# Mutating a nanobody against an ABM domain-containing protein

The target is an ABM domain-containing protein from the Parcubacteria group, possibly one domain of the full protein.

Target sequence: MIHKLAQFTVREGKLDSAESAIRAFVSAVKASEPDTVIYAAFKKPDGYSFVHIMSFRDEEAERRHRLSEHAKLFTSALYPLCVEPPSFVDLALIGSNTDSIV

Starting nanobody and first template, numbered sequentially rather than by an antibody scheme: QVQLQESGGGLVQAGGSLRLSCAASGSISDGFVWTWYRQAPGKQREWVATMDSDGKPNYASSVEGRFTLSRDNAKNTVYLQMNSLKPEDTAVYYCNLADYGIQYWGQGTQVTVSS

In silico complex, binder last:
């Protein structure tokens, strides 16, 4: 299973467009990606910074997510609204209270 | 593997014009977003302009009306036409090419605007 964190900050005046793009993307992942076990989008307390946490069943699931048409649409809509391109980091699972990501 | 090469920087008098180029080598998909950033000495890097995957440009308020992005898909190249240059535009200009979870940076090209 593959786990990732994405972080980004949205430019002032662009929040409504960014959140709309995020909601559309999460809906598309839910509808189209049965092998993406978790995709959770969070806003930090500053109101402009975001954290996305994701878990993929395997490398093929991660590849299908990354190469999807909805990921292309999301990148095109979101990245111009950010202060910098989103950063991505790989995460190693230490433990979980649920079996769904184990 | 993608490599970016910026060119077109130089010294110009205030009110003058320059055209920056950012050429990508290697295979790139049509989903990539092209962005120009700039960094003046002692300052943070700032966003200048972005060309989305559909070719729609967006600009920082400090350059809107003076700078124009354009794209040549046959050459895998983006251009930044900079008109009515001001000393405040003096910076190293960096090209960034990004897709979902992946990004590439050029080494930068110096733009110096003298009064």
């Amino acid at each position: 299973m593959i786990h990732k964190l994405a972080q980004f900050t949205v430019r002032e005046g662009k929040l409504d467009s960014a959140e709309s793009a995020i909601r559309a993307f999460v809906s598309a992942v839910k509808a189209s990606e049965p092998d993406t076990v978790i995709y959770a989008a969070f806003k930090k307390p500053d109101g402009y910074s975001f954290v996305h946490i994701m878990s993929f069943r395997d490398e093929e699931a991660e590849r299908r997510h990354r190469l999807s048409e909805h990921a292309k649409l999301f990148t095109s809509a979101l990245y111009p609204l950010c202060v910098e391109p989103p950063s991505f980091v790989d995460l190693a699972l230490i433990g979980s209270n649920t079996d769904s990501i184990v | 593997q993608v490599q970016l090469q910026e060119s077109g920087g130089g010294l110009v008098q205030a009110g003058g014009s320059l055209r920056l180029s950012c050429a990508a080598s290697g295979s790139i998909s049509d989903g990539f977003v092209w962005t120009w950033y700039r960094q003046a000495p002692g300052k943070q890097r700032e966003w200048v302009a972005t060309m989305d995957s559909d070719g729609k440009p967006n600009y920082a308020s400090s350059v809107e009306g003076r700078f124009t992005l354009s794209r040549d898909n046959a050459k895998n190249t983006v251009y930044l036409q900079m008109n009515s240059l001001k000393p405040e535009d003096t910076a190293v200009y960096y090209c960034n090419l990004a897709d979902y979870g992946i990004q590439y940076w050029g080494q930068g090209t110096q733009v110096t605007v003298s009064s």

All structures and binding outcomes here come from computation, and none is a laboratory measurement.

## S53P

What happens when S53P puts a proline into CDR2? Predicted affinity stays about level, and the template is unchanged. The serine hydrogen-bonds to target S76, whereas proline only rests against it. Binder V33 also loses touch with target T75, and binder Q103 with target P85. The serine's hydrogen bond appears dispensable.

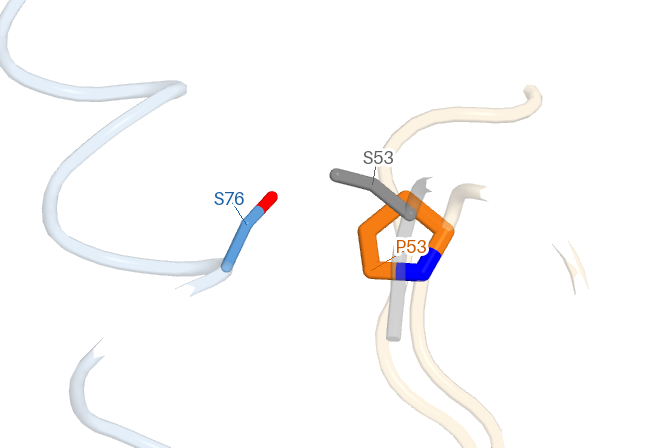
S53P beside target S76, with the old side chain in gray, the new one in orange and target residues in blue. Throughout, dashed lines are the polar contacts of just the one model drawn; only those that persist from model to model count as bonds in the text.

## D30E and A98W

How does the nanobody respond to D30E in CDR1 with A98W in CDR3? The modelled interaction gets much weaker, and the candidate has no reliable placement on the target. In the template, D30 forms a salt bridge with target K72, and A98 lies against target Y79. Glutamate keeps the charge but lengthens its reach, while tryptophan needs far more room than alanine. Crowding is plausible, though either mutation could be responsible.

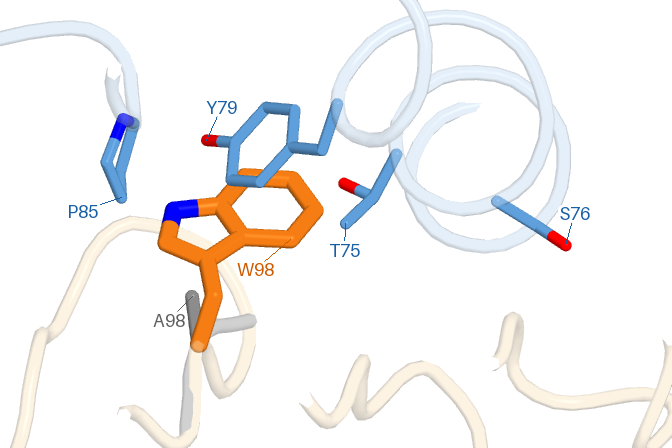
A98W laid onto the template's pose, with target T75, S76, Y79 and P85.

## D52N

Does removing a CDR2 charge through D52N matter? It is predicted to be harmless, with no real gain, so the template stays. Aspartate and asparagine both merely graze target S76 and P80, suggesting that the charge contributes little. The contact between binder V33 and target T75 drops out at no evident cost.

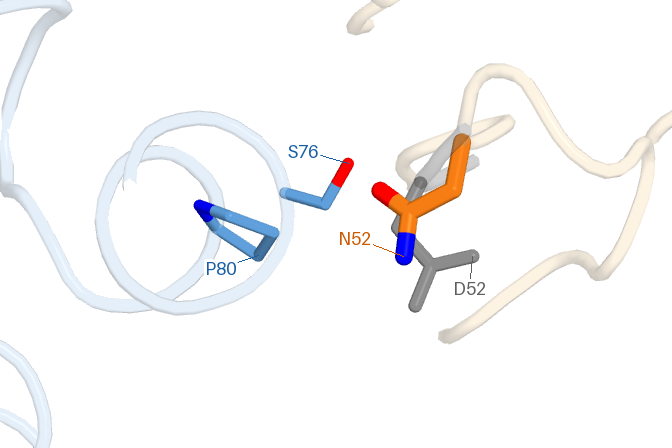
D52N near target S76 and P80.

## V33E

And what of adding a charge to CDR1 with V33E? The predicted loss is large. Valine sits against target T75 and Y79, on a helical stretch, and with glutamate the model cannot settle on a bound arrangement. A carboxylate here would probably have to shed water without finding a compensating partner.

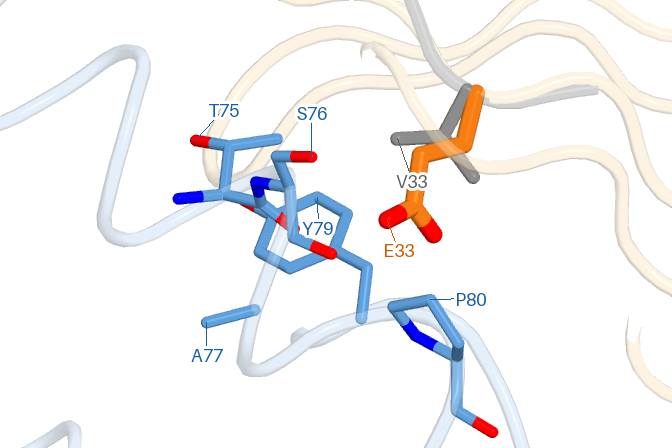
V33E laid onto the template's pose, with target T75, S76, A77, Y79 and P80.

## G31S and Q103N

What follows from pairing G31S in CDR1 with Q103N in CDR3? Predicted binding hardly moves, and neither mutation is kept. Glycine only brushes target K72 and T75, while serine makes firmer contact with K72. The shorter amide at binder position 103 still reaches target P85. An added contact need not bring a predicted gain.

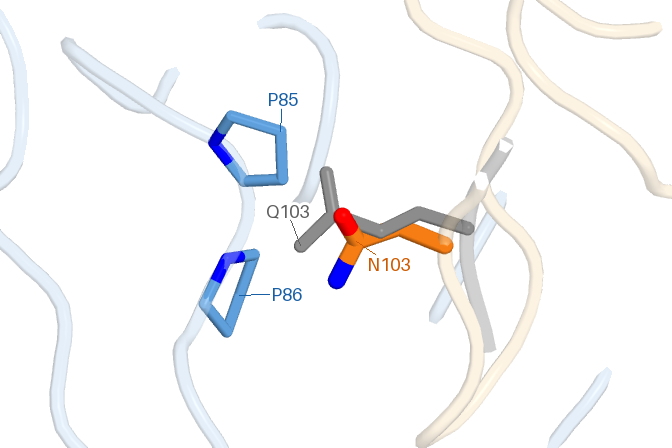
Q103N beside target P85 and P86.

## V33K and G101R

How do two positive charges fare, V33K in CDR1 and G101R in CDR3? The candidate is predicted to bind far more weakly, and its position becomes uncertain. Lysine replaces the valine that meets target T75 and Y79, and arginine replaces a glycine whose backbone hydrogen-bonds to that same tyrosine. Together with V33E, this hints that position 33 dislikes either charge, although the arginine could also explain this result.

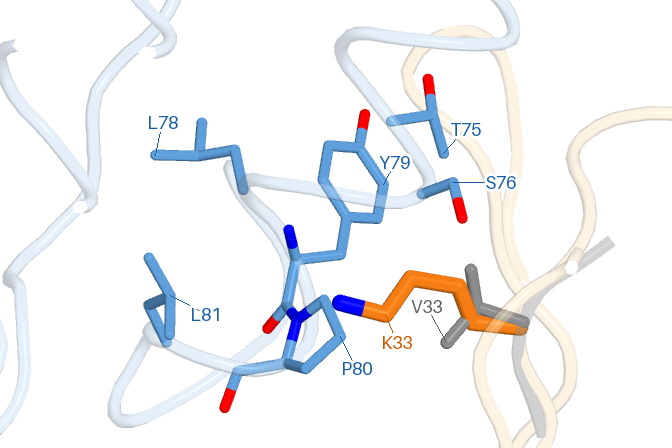
V33K laid onto the template's pose, with target T75, S76, L78, Y79, P80 and L81.

## Q103N

What does Q103N do by itself? The modelled interaction is essentially unchanged, as is the template. Asparagine preserves the contact with target P85, while binder V33 slips away from target T75. Either amide length seems to serve, and the earlier pairing with G31S probably hid no opposing effects.

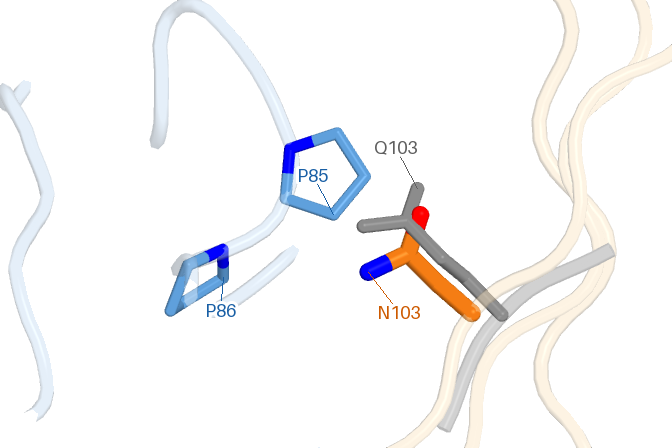
Q103N with target P85 and P86.

## D99S

Does D99S, in CDR3, shift the prediction? It brings neither a predicted gain nor a loss, and is left behind. Both side chains only skim target T75 and Y79. With no salt bridge to break, trading the acid for a small hydroxyl group apparently costs little.

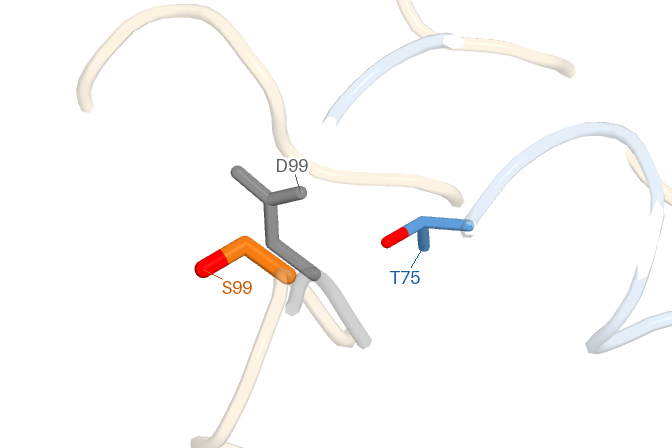
D99S near target T75.

## A98E and G101S

What if CDR3 takes both A98E and G101S? Predicted affinity falls sharply, and no trustworthy complex emerges. Both original residues meet target Y79, alanine through close contact and glycine through a backbone hydrogen bond. Glutamate brings bulk and charge toward the aromatic ring, and serine restricts the backbone shapes that glycine allows. Either might upset the fit.

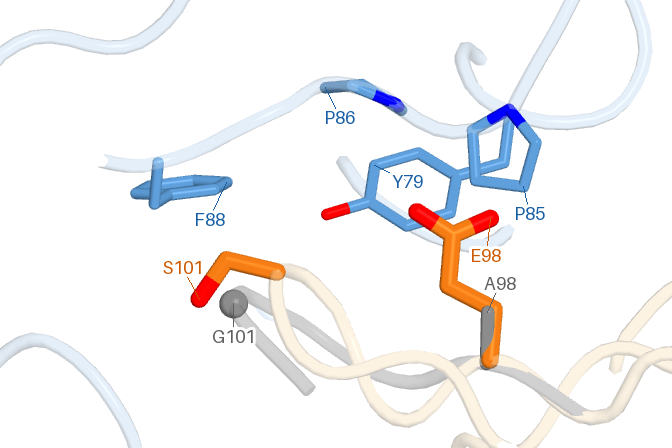
A98E and G101S laid onto the template's pose, with target Y79, P85, P86 and F88.

## V33P and A98S

What about two compact substitutions, V33P in CDR1 and A98S in CDR3? They are predicted to be very harmful together, leaving the binding geometry unresolved. Both remove a residue that touches target Y79. Proline constrains the backbone and lacks an amide hydrogen, while serine makes a nonpolar contact polar. Their effects cannot be separated, but size alone seems an unlikely explanation.

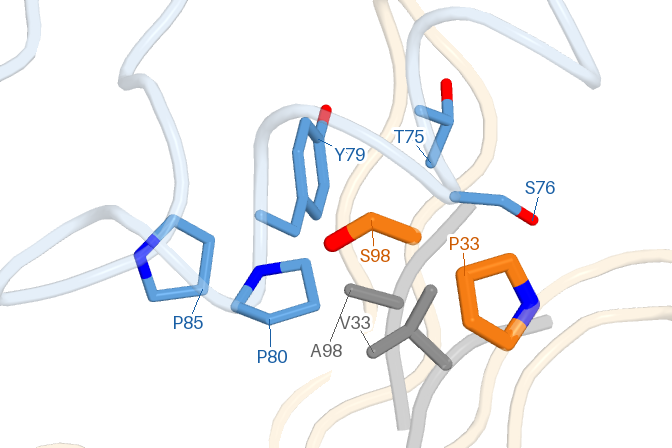
V33P and A98S with target T75, S76, Y79, P80 and P85.

## D52H and S53T

How do the CDR2 neighbours D52H and S53T work out? The modelled interaction gets weaker, so the template stands. Histidine engages target S76 and P80 more closely than aspartate does and hydrogen-bonds to the S76 backbone, while framework W47 of the binder picks up P80. Threonine loses the serine's hydrogen bond and only grazes target K72 and S76. Since S53P gives up that bond without penalty, these contacts do not explain the loss.

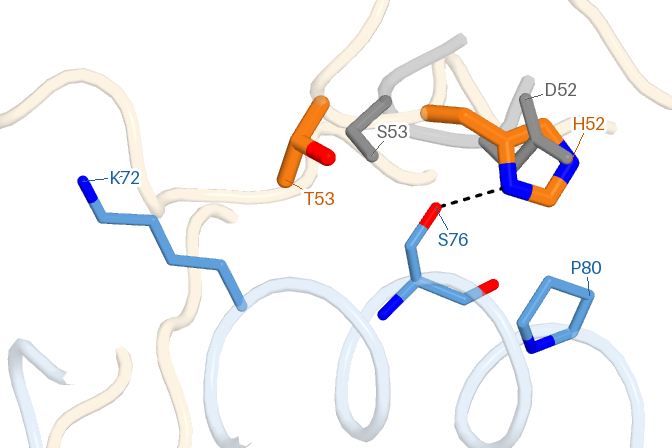
D52H and S53T with target K72, S76 and P80.

## D54E and N96Q

What comes of lengthening two side chains by one carbon, D54E in CDR2 and N96Q in CDR3? The result is a large predicted loss, with no dependable docking arrangement. In the template, D54 has no consistent target contact and N96 only brushes target P85. Such slight contacts leave the outcome unexplained.

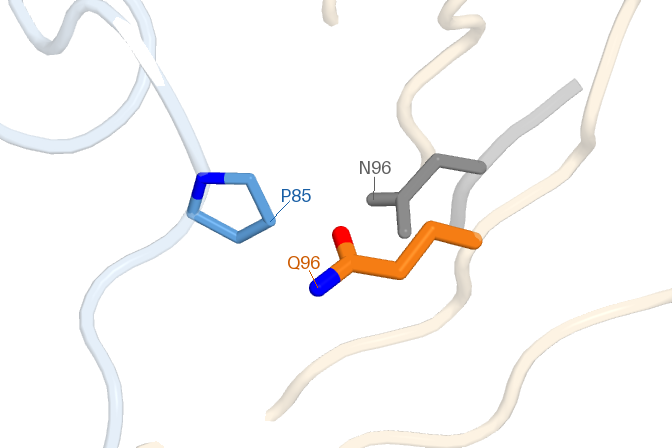
N96Q beside target P85.

## Y100R

What is the effect of Y100R in CDR3? The candidate is predicted to bind much more weakly, and the model cannot place it with confidence. The tyrosine nestles among target F25, H65, R66, A71, F74 and F88, and hydrogen-bonds to H65. This pocket, rich in aromatic residues, probably wants a ring. Arginine instead brings a flexible chain and a positive charge near target R66.

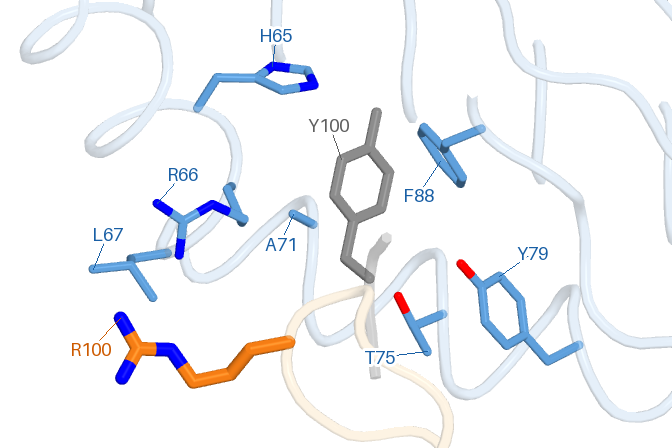
Y100R laid onto the template's pose, with target H65, R66, L67, A71, T75, Y79 and F88.

## N58H and Y100F

How does N58H in CDR2 combine with Y100F in CDR3? Predicted affinity falls, and the pose is uncertain, so the pair is dropped. Histidine enlarges a residue that lightly touches target P80. Phenylalanine retains the ring but lacks the hydroxyl that tyrosine offers for hydrogen bonding. This candidate cannot tell us which mutation matters.

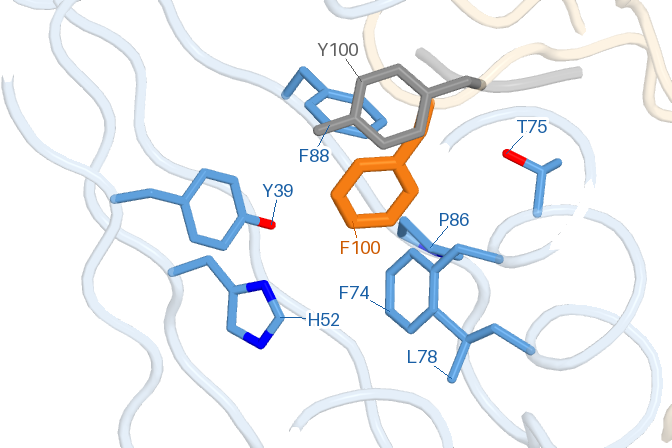
Y100F with target Y39, H52, F74, T75, L78, P86 and F88.

## D54Y and I102R

What do D54Y in CDR2 and I102R in CDR3 bring? The modelled interaction gets stronger, and this candidate becomes the template. Neither original residue holds a consistent target contact. The new tyrosine lies along target K72, L73 and S76 and hydrogen-bonds to target E69, a good match for a helical surface mixing polar and nonpolar groups. Nearby, binder D52 settles against target S76, and binder S53 gains contact with K72 and a backbone hydrogen bond to S76, while binder V33 loses target T75.

The arginine approaches target R66, a like charge that could repel it. Tyrosine therefore looks the likelier source of the gain, but neither mutation is tested alone.

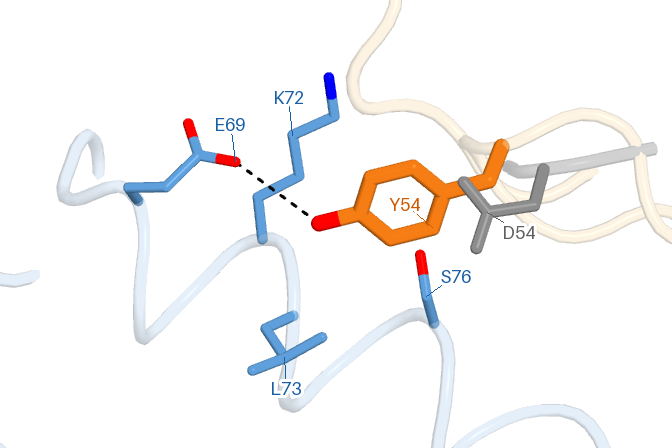
D54Y with target E69, K72, L73 and S76.

## S53A

What happens when S53A removes a hydroxyl from this template's CDR2? Predicted affinity rises, and the mutation is carried forward. Alanine gives up the side-chain hydrogen bond to target S76 but keeps the backbone one, along with the contact with target K72. Binder V33 regains target T75, and binder Y100 adds a hydrogen bond to target Y39. As with S53P, the hydroxyl appears unnecessary, and the smaller side chain may let the loops seat better.

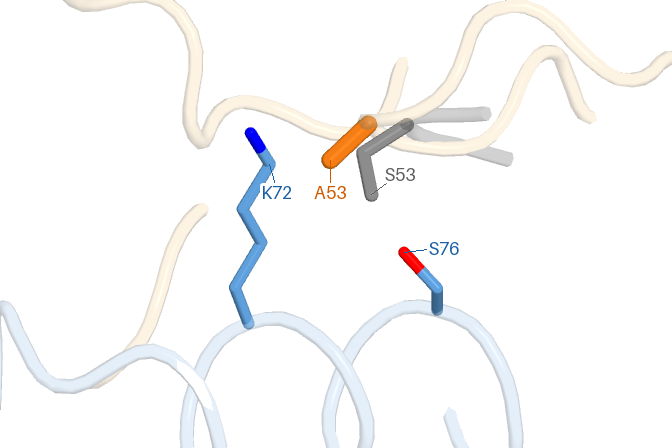
S53A with target K72 and S76.

## S29D and Y100F

How does Y100F in CDR3 fare alongside S29D in CDR1? This candidate is predicted to bind more tightly and becomes the template. Aspartate just reaches target L67, where serine has no lasting contact. Phenylalanine forgoes hydrogen bonds to target Y39 and H65, and contacts with R66 and A71. It stays against target F25, H65, F74, T75 and F88, and now presses against Y39 and M54. Binder D99 and R102 gain contact with target R66, while binder R45 loses a salt bridge to target E84.

The pocket seems able to accept a purely nonpolar ring. The earlier loss with Y100F may reflect N58H or the different template, and the present gain cannot be assigned to either mutation alone.

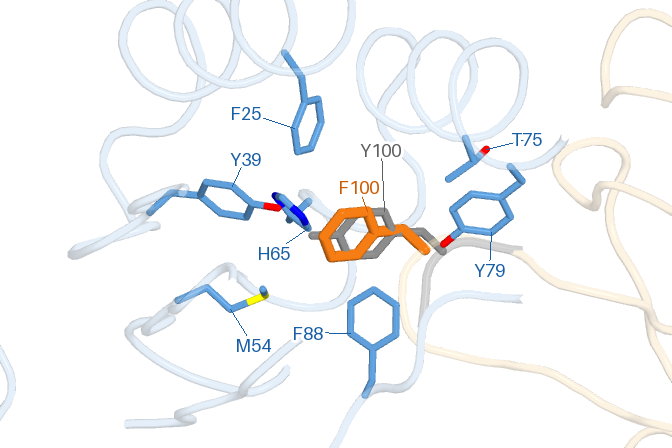
Y100F with target F25, Y39, M54, H65, T75, Y79 and F88.

## What the predictions favor

The best design carries S29D, S53A, D54Y, Y100F and I102R, giving a large predicted gain over the start and a confidently modelled interface.

Its sequence: QVQLQESGGGLVQAGGSLRLSCAASGSIDDGFVWTWYRQAPGKQREWVATMDAYGKPNYASSVEGRFTLSRDNAKNTVYLQMNSLKPEDTAVYYCNLADFGRQYWGQGTQVTVSS

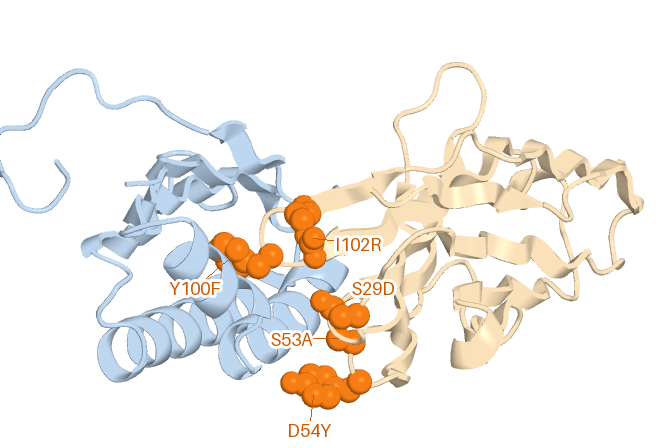
The whole final complex, with the target in pale blue, the binder in pale orange and the side chains that differ from the start as orange spheres.

The predictions favor an aromatic ring at binder position 100, in the pocket formed by target F25, Y39, M54, H65, F74 and F88. Tyrosine and phenylalanine can both serve, whereas arginine is predicted to be very harmful. Along the helical surface at target E69, K72, L73 and S76, they favor tyrosine at binder position 54, so far tested only with R102, and a small alanine at 53 that keeps the backbone hydrogen bond. Binder D30 supplies a salt bridge to target K72.

Around target Y79, the favored residues are small and nonpolar: binder V33 and A98, with G101 retained nearby. Every candidate altering these shows a large predicted loss, though only V33E is tested singly. Charge at 33 is best avoided, and bulk or polarity at 98 and 101 calls for caution, as do the pairs D52H with S53T and D54E with N96Q.

Binder Y37, W47, T50 and W105 round out the interface against target R11, P80, E84 and P85. Positions 52, 99 and 103 accept modest polar substitutions in the starting design, but with no predicted gain.